# A nanobody against DksA, one replacement at a time

The starting design was a 115-residue nanobody (VHH) that sat across several helices and an adjoining loop of its target, the RNA polymerase-binding transcription factor DksA from Pseudomonadota.

Target sequence: MSPLQLEYFRQQLLQWREDLVEESKQTIENLKDEVRDVGDEAERATRETENSLELRTRDRYRKLISKIDSTLKRVDSGDYGYCVDTGEEIGLDRLSARLTAERTLDAQERWEHLQKQMGD

Starting nanobody: QVQLVESGGGLVQAGGSLRLSCAASGFTVRAYPMYWYRQAPGKEREWVAAIFPGSGATEYADSVKGRFTISRDNAKNTVYLQMNSLKPEDTAVYYCYVEMDPDYWGQGTQVTVSA

Co-folded model of the target and the binder:
């Protein structure tokens, strides 16, 4: 992978990260606005539901942003574009088809098969 | 809840054109990498095109470059694939796909190109 190709993917990952941060902010604000006008008894059940939904939503964005940050670390370390299992090149088509790809398609299928055997 | 619904597939003569649509819900298409894949009978699913978040940078598989164009309409939360100069080897089920955690796939739409 050339330095120009690596910088191209870095910029796509950075732009994605920025857009996710903004989406998360708007999503959380919208959740809070939708439930402000609730009565007293419904307020306790609604508040508990709000807190649970907000926490799951924040966690979902945090996990995806963490995946992008892990991928950016691989860009910075020179490991982006090489399979974590085999060390082989992933290929530009695979990286263009999934920005956070850590494995060749074959290696990903093997890894998923092993996960099914260990997790039921 | 994330959902992707493809439409616009059909039967077309070689040299013809089709436009596929992928209506998305549960997320904003602008903020995620969006993709088209296809799977011909007896073949592995293959990547066709990508449109990336923000500025909308695009990438294409060599086999479709110059003939296909991926785009999106953020106001309609929809991704498109404009397919021109269609060939019989473009015959496949075309899938919309979004990269997130977990990933989501559409149901697919059949495209058949007659000789």
């Amino acid at each position: 992978m050339s330095p120009l190709q690596l910088e191209y993917f870095r910029q796509q990952l950075l732009q994605w990260r920025e857009d996710l941060v903004e989406e998360s902010k708007q999503t959380i604000e919208n959740l809070k606005d939708e439930v402000r006008d609730v009565g007293d008894e419904a307020e306790r059940a609604t508040r508990e539901t709000e807190n649970s939904l907000e926490l799951r939503t924040r966690d979902r964005y945090r996990k995806l942003i963490s995946k992008i940050d892990s991928t950016l670390k691989r860009v910075d370390s020179g490991d982006y574009g090489y399979c974590v299992d085999t060390g082989e090149e992933i290929g530009l088509d695979r990286l263009s088809a999934r920005l956070t790809a850590e494995r060749t398609l074959d290696a990903q299928e093997r890894w998923e098969h092993l996960q099914k055997q260990m997790g039921d | 809840q994330v959902q992707l619904v493809e439409s616009g597939g059909g039967l077309v003569q070689a040299g013809g054109s089709l436009r596929l649509s992928c209506a998305a819900s549960g997320f904003t298409v602008r903020a995620y990498p969006m993709y088209w894949y296809r799977q011909a009978p007896g073949k592995e699913r293959e990547w066709v095109a990508a449109i990336f978040p923000g500025s909308g940078a695009t990438e294409y598989a060599d086999s479709v470059k110059g003939r296909f164009t991926i785009s999106r309409d953020n106001a309609k939360n929809t991704v498109y694939l404009q397919m021109n100069s269609l060939k019989p080897e473009d015959t496949a089920v075309y899938y919309c796909y979004v990269e997130m955690d977990p990933d989501y796939w559409g149901q697919g739409t059949q495209v058949t190109v007659s000789a």

All structures and binding outcomes here came from computation, not from measurement. Numbering runs sequentially along each chain, without an antibody scheme.

CDR1 lay along the target helix bearing Trp16, Asp19, Leu20 and Glu23, while CDR2 covered target Tyr8, Gln12 and Ser96. The binder's framework residues Tyr37 and Trp47 met target Ala97. From CDR3, Glu99 hydrogen-bonded to the target loop at Leu99 and Thr100, and binder Asp103 formed a salt bridge with target Arg98.

## The central patch and the CDR3 edge

Step 1 was p.Pro33Ile + p.Phe52Met + p.Met100Trp, and this form was predicted to perform far worse against DksA than its parent, meaning the best design so far. Binder Pro33 and Phe52 had both rested on target Leu99, while Met100 in CDR3 had only grazed the surface. No reliable pose emerged, so contacts could not identify the culprit.

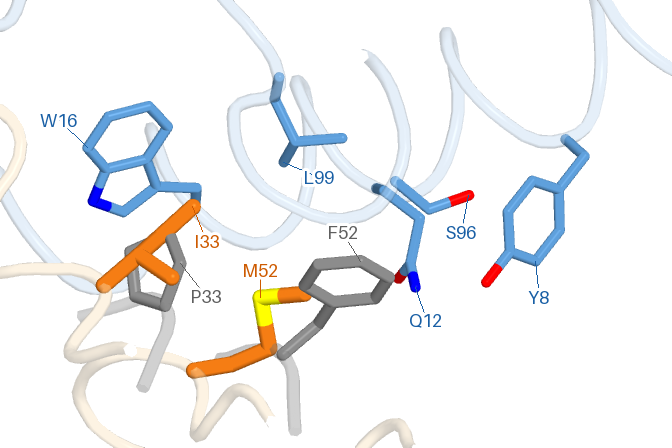
Binder p.Phe52Met and p.Pro33Ile are shown with old side chains gray, new ones orange, and target Tyr8, Gln12, Trp16, Ser96 and Leu99 blue. These views use one predicted model apiece and draw its polar contacts as dashes; the discussion ignores those that don't recur across predictions.

In step 2, p.Asp101Leu seemed favorable to modelled binding and was carried forward. The CDR3 aspartate had hardly reached target Leu64 and Lys67, whereas leucine packed against both and against Lys63. Lysine has a long hydrocarbon stem, which probably made this patch more welcoming to a nonpolar residue than its charge suggested.

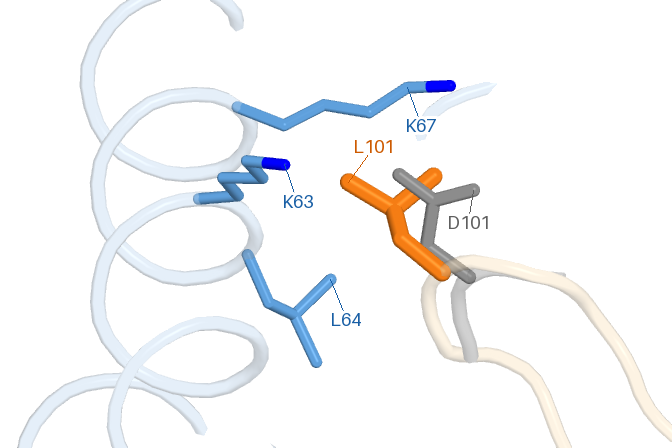
Binder p.Asp101Leu is shown beside target Lys63, Leu64 and Lys67.

## CDR1 and CDR2 against the helices

Step 3, p.Tyr32Phe + p.Phe52Leu + p.Pro53Val, rendered the binder far less sticky in the prediction. Lacking a hydroxyl, binder Phe32 lost the hydrogen bond to target Glu23. In CDR2, the smaller Leu52 let go of target Ser96 and Leu99, although Val53 added target Gln15. Either loss might have mattered, but neither was isolated.

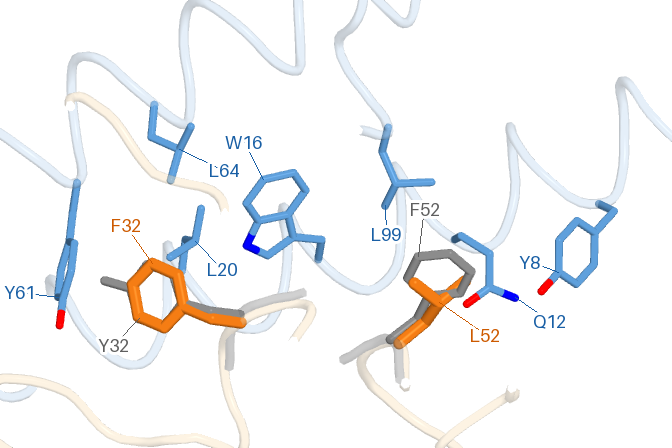
Binder p.Tyr32Phe and p.Phe52Leu are shown with target Tyr8, Gln12, Trp16, Leu20, Tyr61, Leu64 and Leu99.

The computed verdict on step 4, p.Ala31Val, was that it hurt binding. This CDR1 position kept its backbone hydrogen bond to target Trp16 but traded target Asp19 for Leu20 and Tyr61. Binder Arg30 switched its salt bridge from target Asp19 to Glu23, and binder Tyr32 lost its hold on target Leu20 and Glu23. In this parent, the extra bulk apparently unsettled its neighbors.

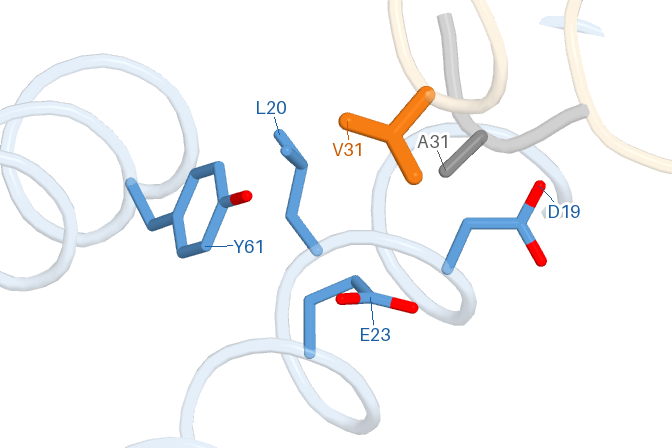
Binder p.Ala31Val is shown among target Asp19, Leu20, Glu23 and Tyr61.

Step 5, p.Ala50Asp within CDR2, strongly disfavored predicted binding. The alanine had just brushed target Ser96, and the variant gave no dependable pose. A carboxylate may have been costly to shield from water there.

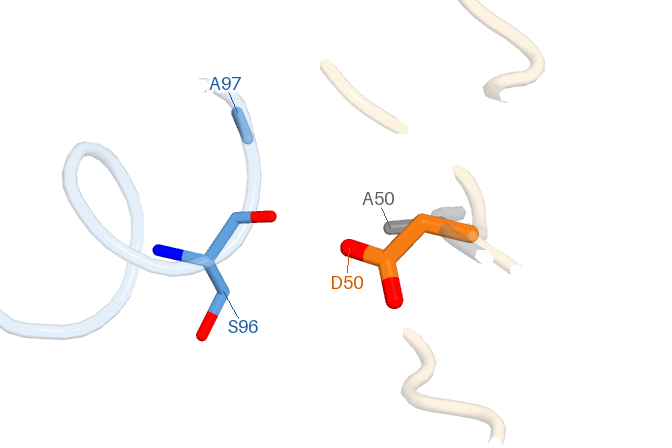
Binder p.Ala50Asp is shown near target Ser96 and Ala97.

Step 6, p.Ala31Val + p.Phe52Tyr + p.Asp103Glu, was expected to raise affinity, and all three replacements entered the parent. This time binder Val31 reached target Leu20 without leaving Asp19, though binder Tyr32 again lost its hydrogen bond. Binder Tyr52 gained one to the backbone of target Ser96, and the longer Glu103 in CDR3 kept the salt bridge to target Arg98. Since valine alone had hurt, its companions evidently mattered.

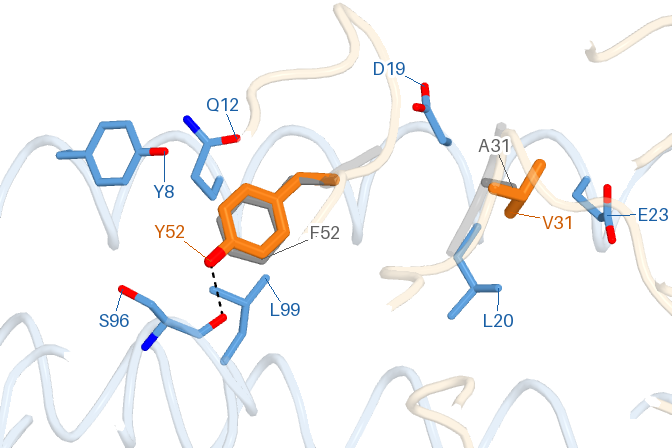
Binder p.Phe52Tyr and p.Ala31Val are shown with target Tyr8, Gln12, Asp19, Leu20, Glu23, Ser96 and Leu99.

## Around target Leu64, Ala97 and Arg98

Step 7 was the reversion p.Leu101Asp, a form predicted to perform far worse than the parent. Packing against target Lys63 and Leu64 dwindled to a faint touch on Leu64, and binder Pro33 slipped off target Leu99. This reinforced the case for a hydrophobic side chain at binder position 101.

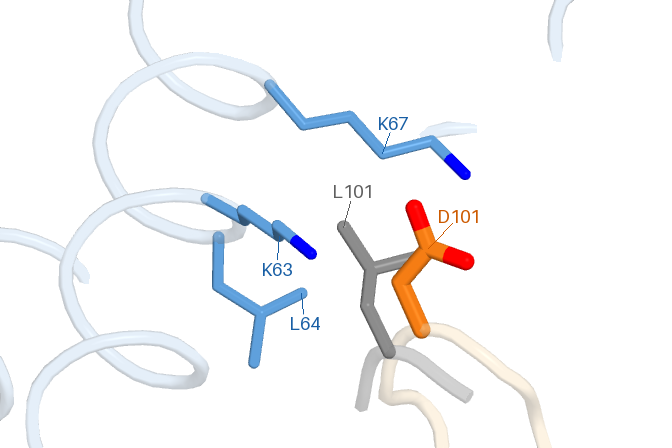
Binder p.Leu101Asp is shown beside target Lys63, Leu64 and Lys67.

In step 8, p.Tyr35His seemed highly unfavorable to modelled binding. The CDR1 tyrosine had lain against target Ala97 and Arg98 and hydrogen-bonded to the Leu99 backbone. Histidine made no lasting contact, and binder Tyr37 lost its bond to target Ala97. The smaller, more polar ring probably filled this space poorly.

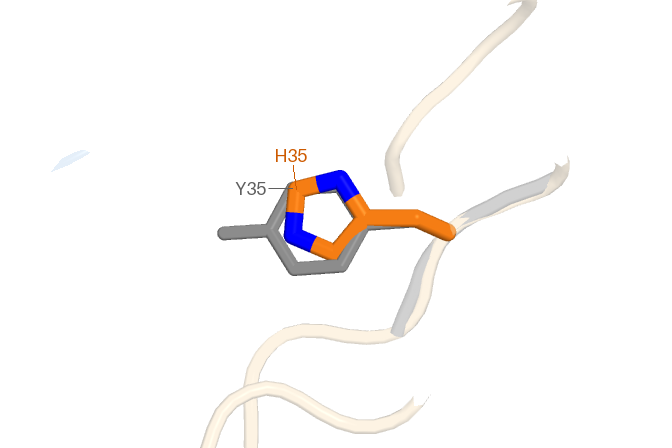
Binder p.Tyr35His is shown with the old binder laid onto the new pose and no target residue near enough to draw.

Step 9, p.Tyr97Arg, rendered the binder stickier in the prediction and was kept. This CDR3 position exchanged a hydrogen bond to target Arg98 for one to the backbone of target Ala97. Arginine is a good donor to backbone carbonyls, which presumably outweighed placing a positive charge near target Arg98.

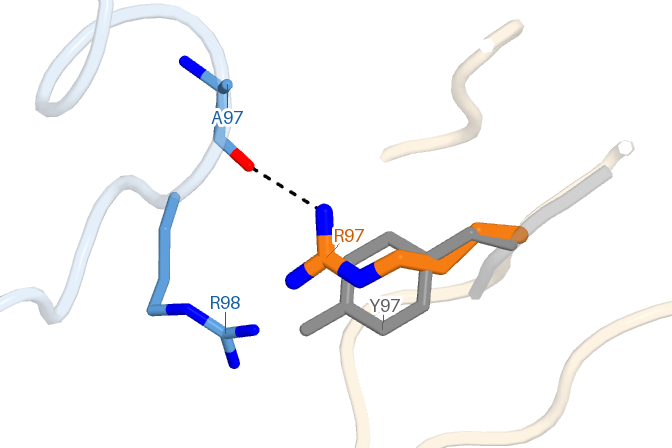
Binder p.Tyr97Arg is shown with target Ala97 and Arg98.

For step 10, p.Glu103Phe, the computed verdict was that binding suffered. The ring packed against target Arg98 but could not form a salt bridge, and binder Arg97 lost its hydrogen bond to the target backbone.

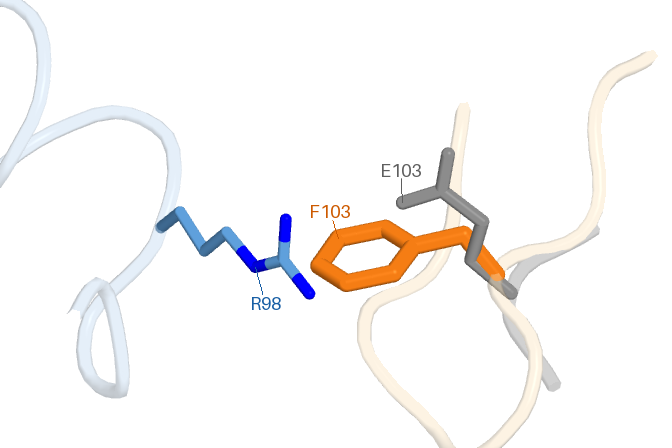
Binder p.Glu103Phe is shown against target Arg98.

Step 11, p.Glu103Tyr at the same CDR3 site, disfavored predicted binding too. The same interactions disappeared despite the added hydroxyl. The acid may have served both to hold target Arg98 and to ease its repulsion of binder Arg97.

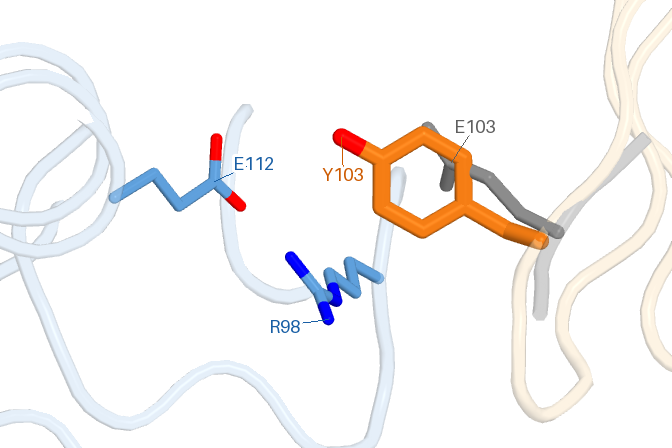
Binder p.Glu103Tyr is shown with target Arg98 and Glu112.

## CDR2 and its neighbors over target Ser96

Step 12, p.Tyr35Gln + p.Tyr52Gln + p.Ala57Tyr, was expected to lower affinity sharply. The pose shifted, with binder Gln35 meeting target Arg98 instead of Ala97, and binder Gln52 leaving target Tyr8 and Gln12. Position 57 in CDR2, previously marginal, now lay on target Ser96. Swapping rings for flexible amides may have loosened the fit, but the added tyrosine could also have displaced it.

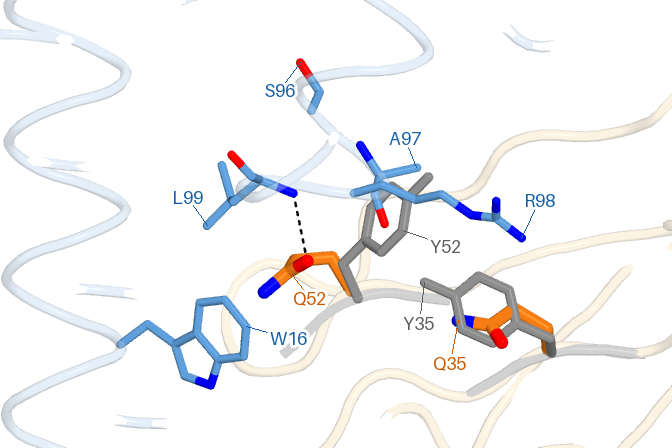
Binder p.Tyr52Gln and p.Tyr35Gln are shown with target Trp16, Ser96, Ala97, Arg98 and Leu99, the old binder laid onto the new pose.

In step 13, the p.Tyr52Phe form was predicted to perform on a par with the parent, which kept its tyrosine. Phenylalanine preserved the packing on target Tyr8, Gln12, Ser96 and Leu99 without the hydrogen bond. The hydroxyl thus looked dispensable, hinting that binder Glu103 had contributed in step 6, though that replacement was never tested alone.

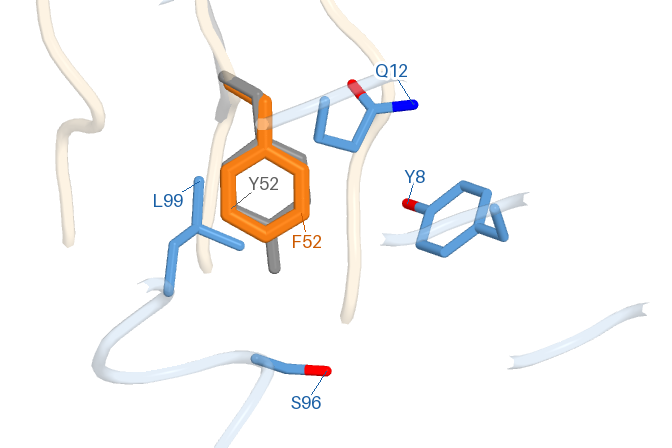
Binder p.Tyr52Phe is shown among target Tyr8, Gln12, Ser96 and Leu99.

In step 14, p.Tyr35Asn + p.Ala57Tyr + p.Leu101Asn seemed very unfavorable to modelled binding. The binder moved, its Asn35 found no stable partner, and its Asn101 abandoned the target Leu64 patch, barely reaching Arg60. Binder Tyr57 engaged target Asp93, Ser96 and Ala97, but new contacts in a displaced pose evidently did not make up for those lost.

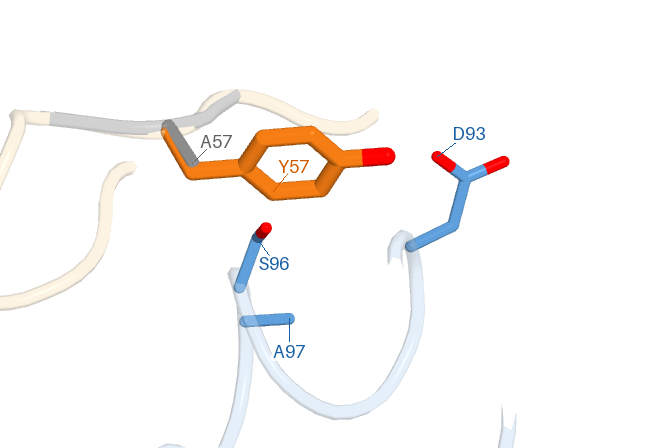
Binder p.Ala57Tyr is shown with target Asp93, Ser96 and Ala97, the old binder laid onto the new pose.

## Along CDR1

Step 15, p.Tyr32Asn, left the binder about as sticky in the prediction and was not kept. Asparagine only skimmed target Leu20 and Leu64 and lost the hydrogen bond to Glu23. Perhaps in compensation, binder Arg30 paired with target Glu23, and the backbone of binder Ser55 bonded to target Gln15.

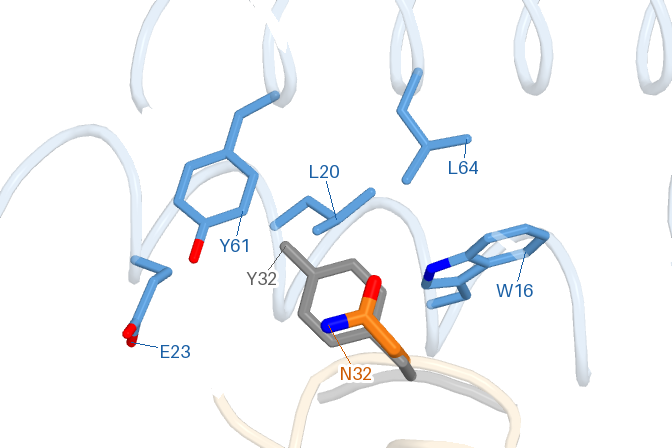
Binder p.Tyr32Asn is shown with target Trp16, Leu20, Glu23, Tyr61 and Leu64.

The computed verdict on step 16, p.Thr28Asp, was that it hardly mattered, so the parent stood. Threonine had scarcely touched target Glu23, and aspartate put a like charge near it. Water may have screened the repulsion at this edge.

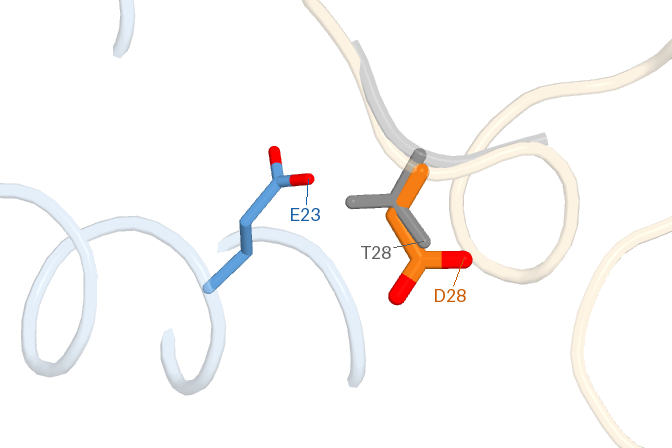
Binder p.Thr28Asp is shown near target Glu23.

Step 17, p.Tyr35Ile, had a roughly neutral influence on predicted binding and was not adopted. Isoleucine still packed against target Ala97. Binder Tyr37 lost its hydrogen bond there, while binder Arg97 gained contact with target Arg98. Compared with histidine, this suggested that nonpolar packing counted for more than a ring.

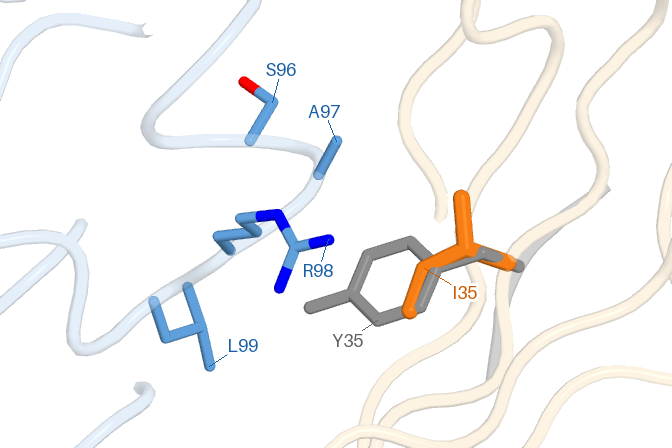
Binder p.Tyr35Ile is shown with target Ser96, Ala97, Arg98 and Leu99.

Step 18, p.Arg30Trp, was expected to leave affinity essentially intact, and the parent stayed. The salt bridge to target Asp19 gave way to packing on the same residue, so that charge pair appeared replaceable.

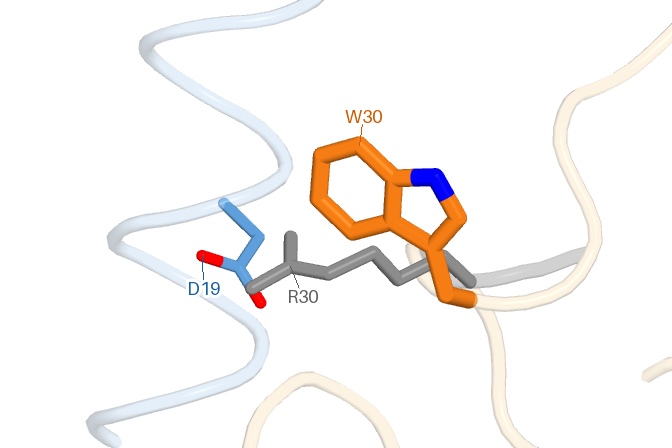
Binder p.Arg30Trp is shown against target Asp19.

## The whole interface

The best design came from step 9 and carried p.Ala31Val + p.Phe52Tyr + p.Tyr97Arg + p.Asp101Leu + p.Asp103Glu. It had a confidently modelled interface and was predicted to bind far better than the start.

Final nanobody: QVQLVESGGGLVQAGGSLRLSCAASGFTVRVYPMYWYRQAPGKEREWVAAIYPGSGATEYADSVKGRFTISRDNAKNTVYLQMNSLKPEDTAVYYCRVEMLPEYWGQGTQVTVSA

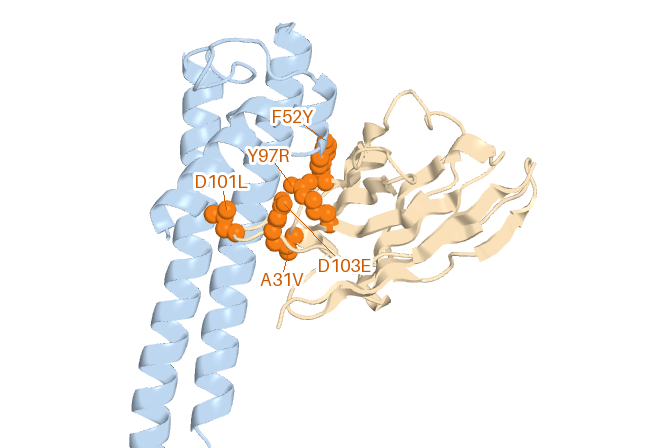
The final complex is shown with the target pale blue, the binder pale orange, and side chains that differ from the start as orange spheres.

On the binder, the predictions favored leucine at 101 against target Lys63, Leu64 and Lys67, arginine at 97 for the backbone of target Ala97, and an acid at 103 for target Arg98. They accepted tyrosine or isoleucine at binder position 35, and tyrosine or phenylalanine at 52. Binder Trp47 and Glu99 kept their contacts but were never varied, while binder positions 28, 30 and 32 each tolerated a lone replacement.

The predictions argued against giving the binder aspartate at 50 or 101, histidine at 35, an aromatic ring at 103, or valine at 31 without its companions. They also disfavored every combination that removed the ring at binder position 52 or put an amide at 35.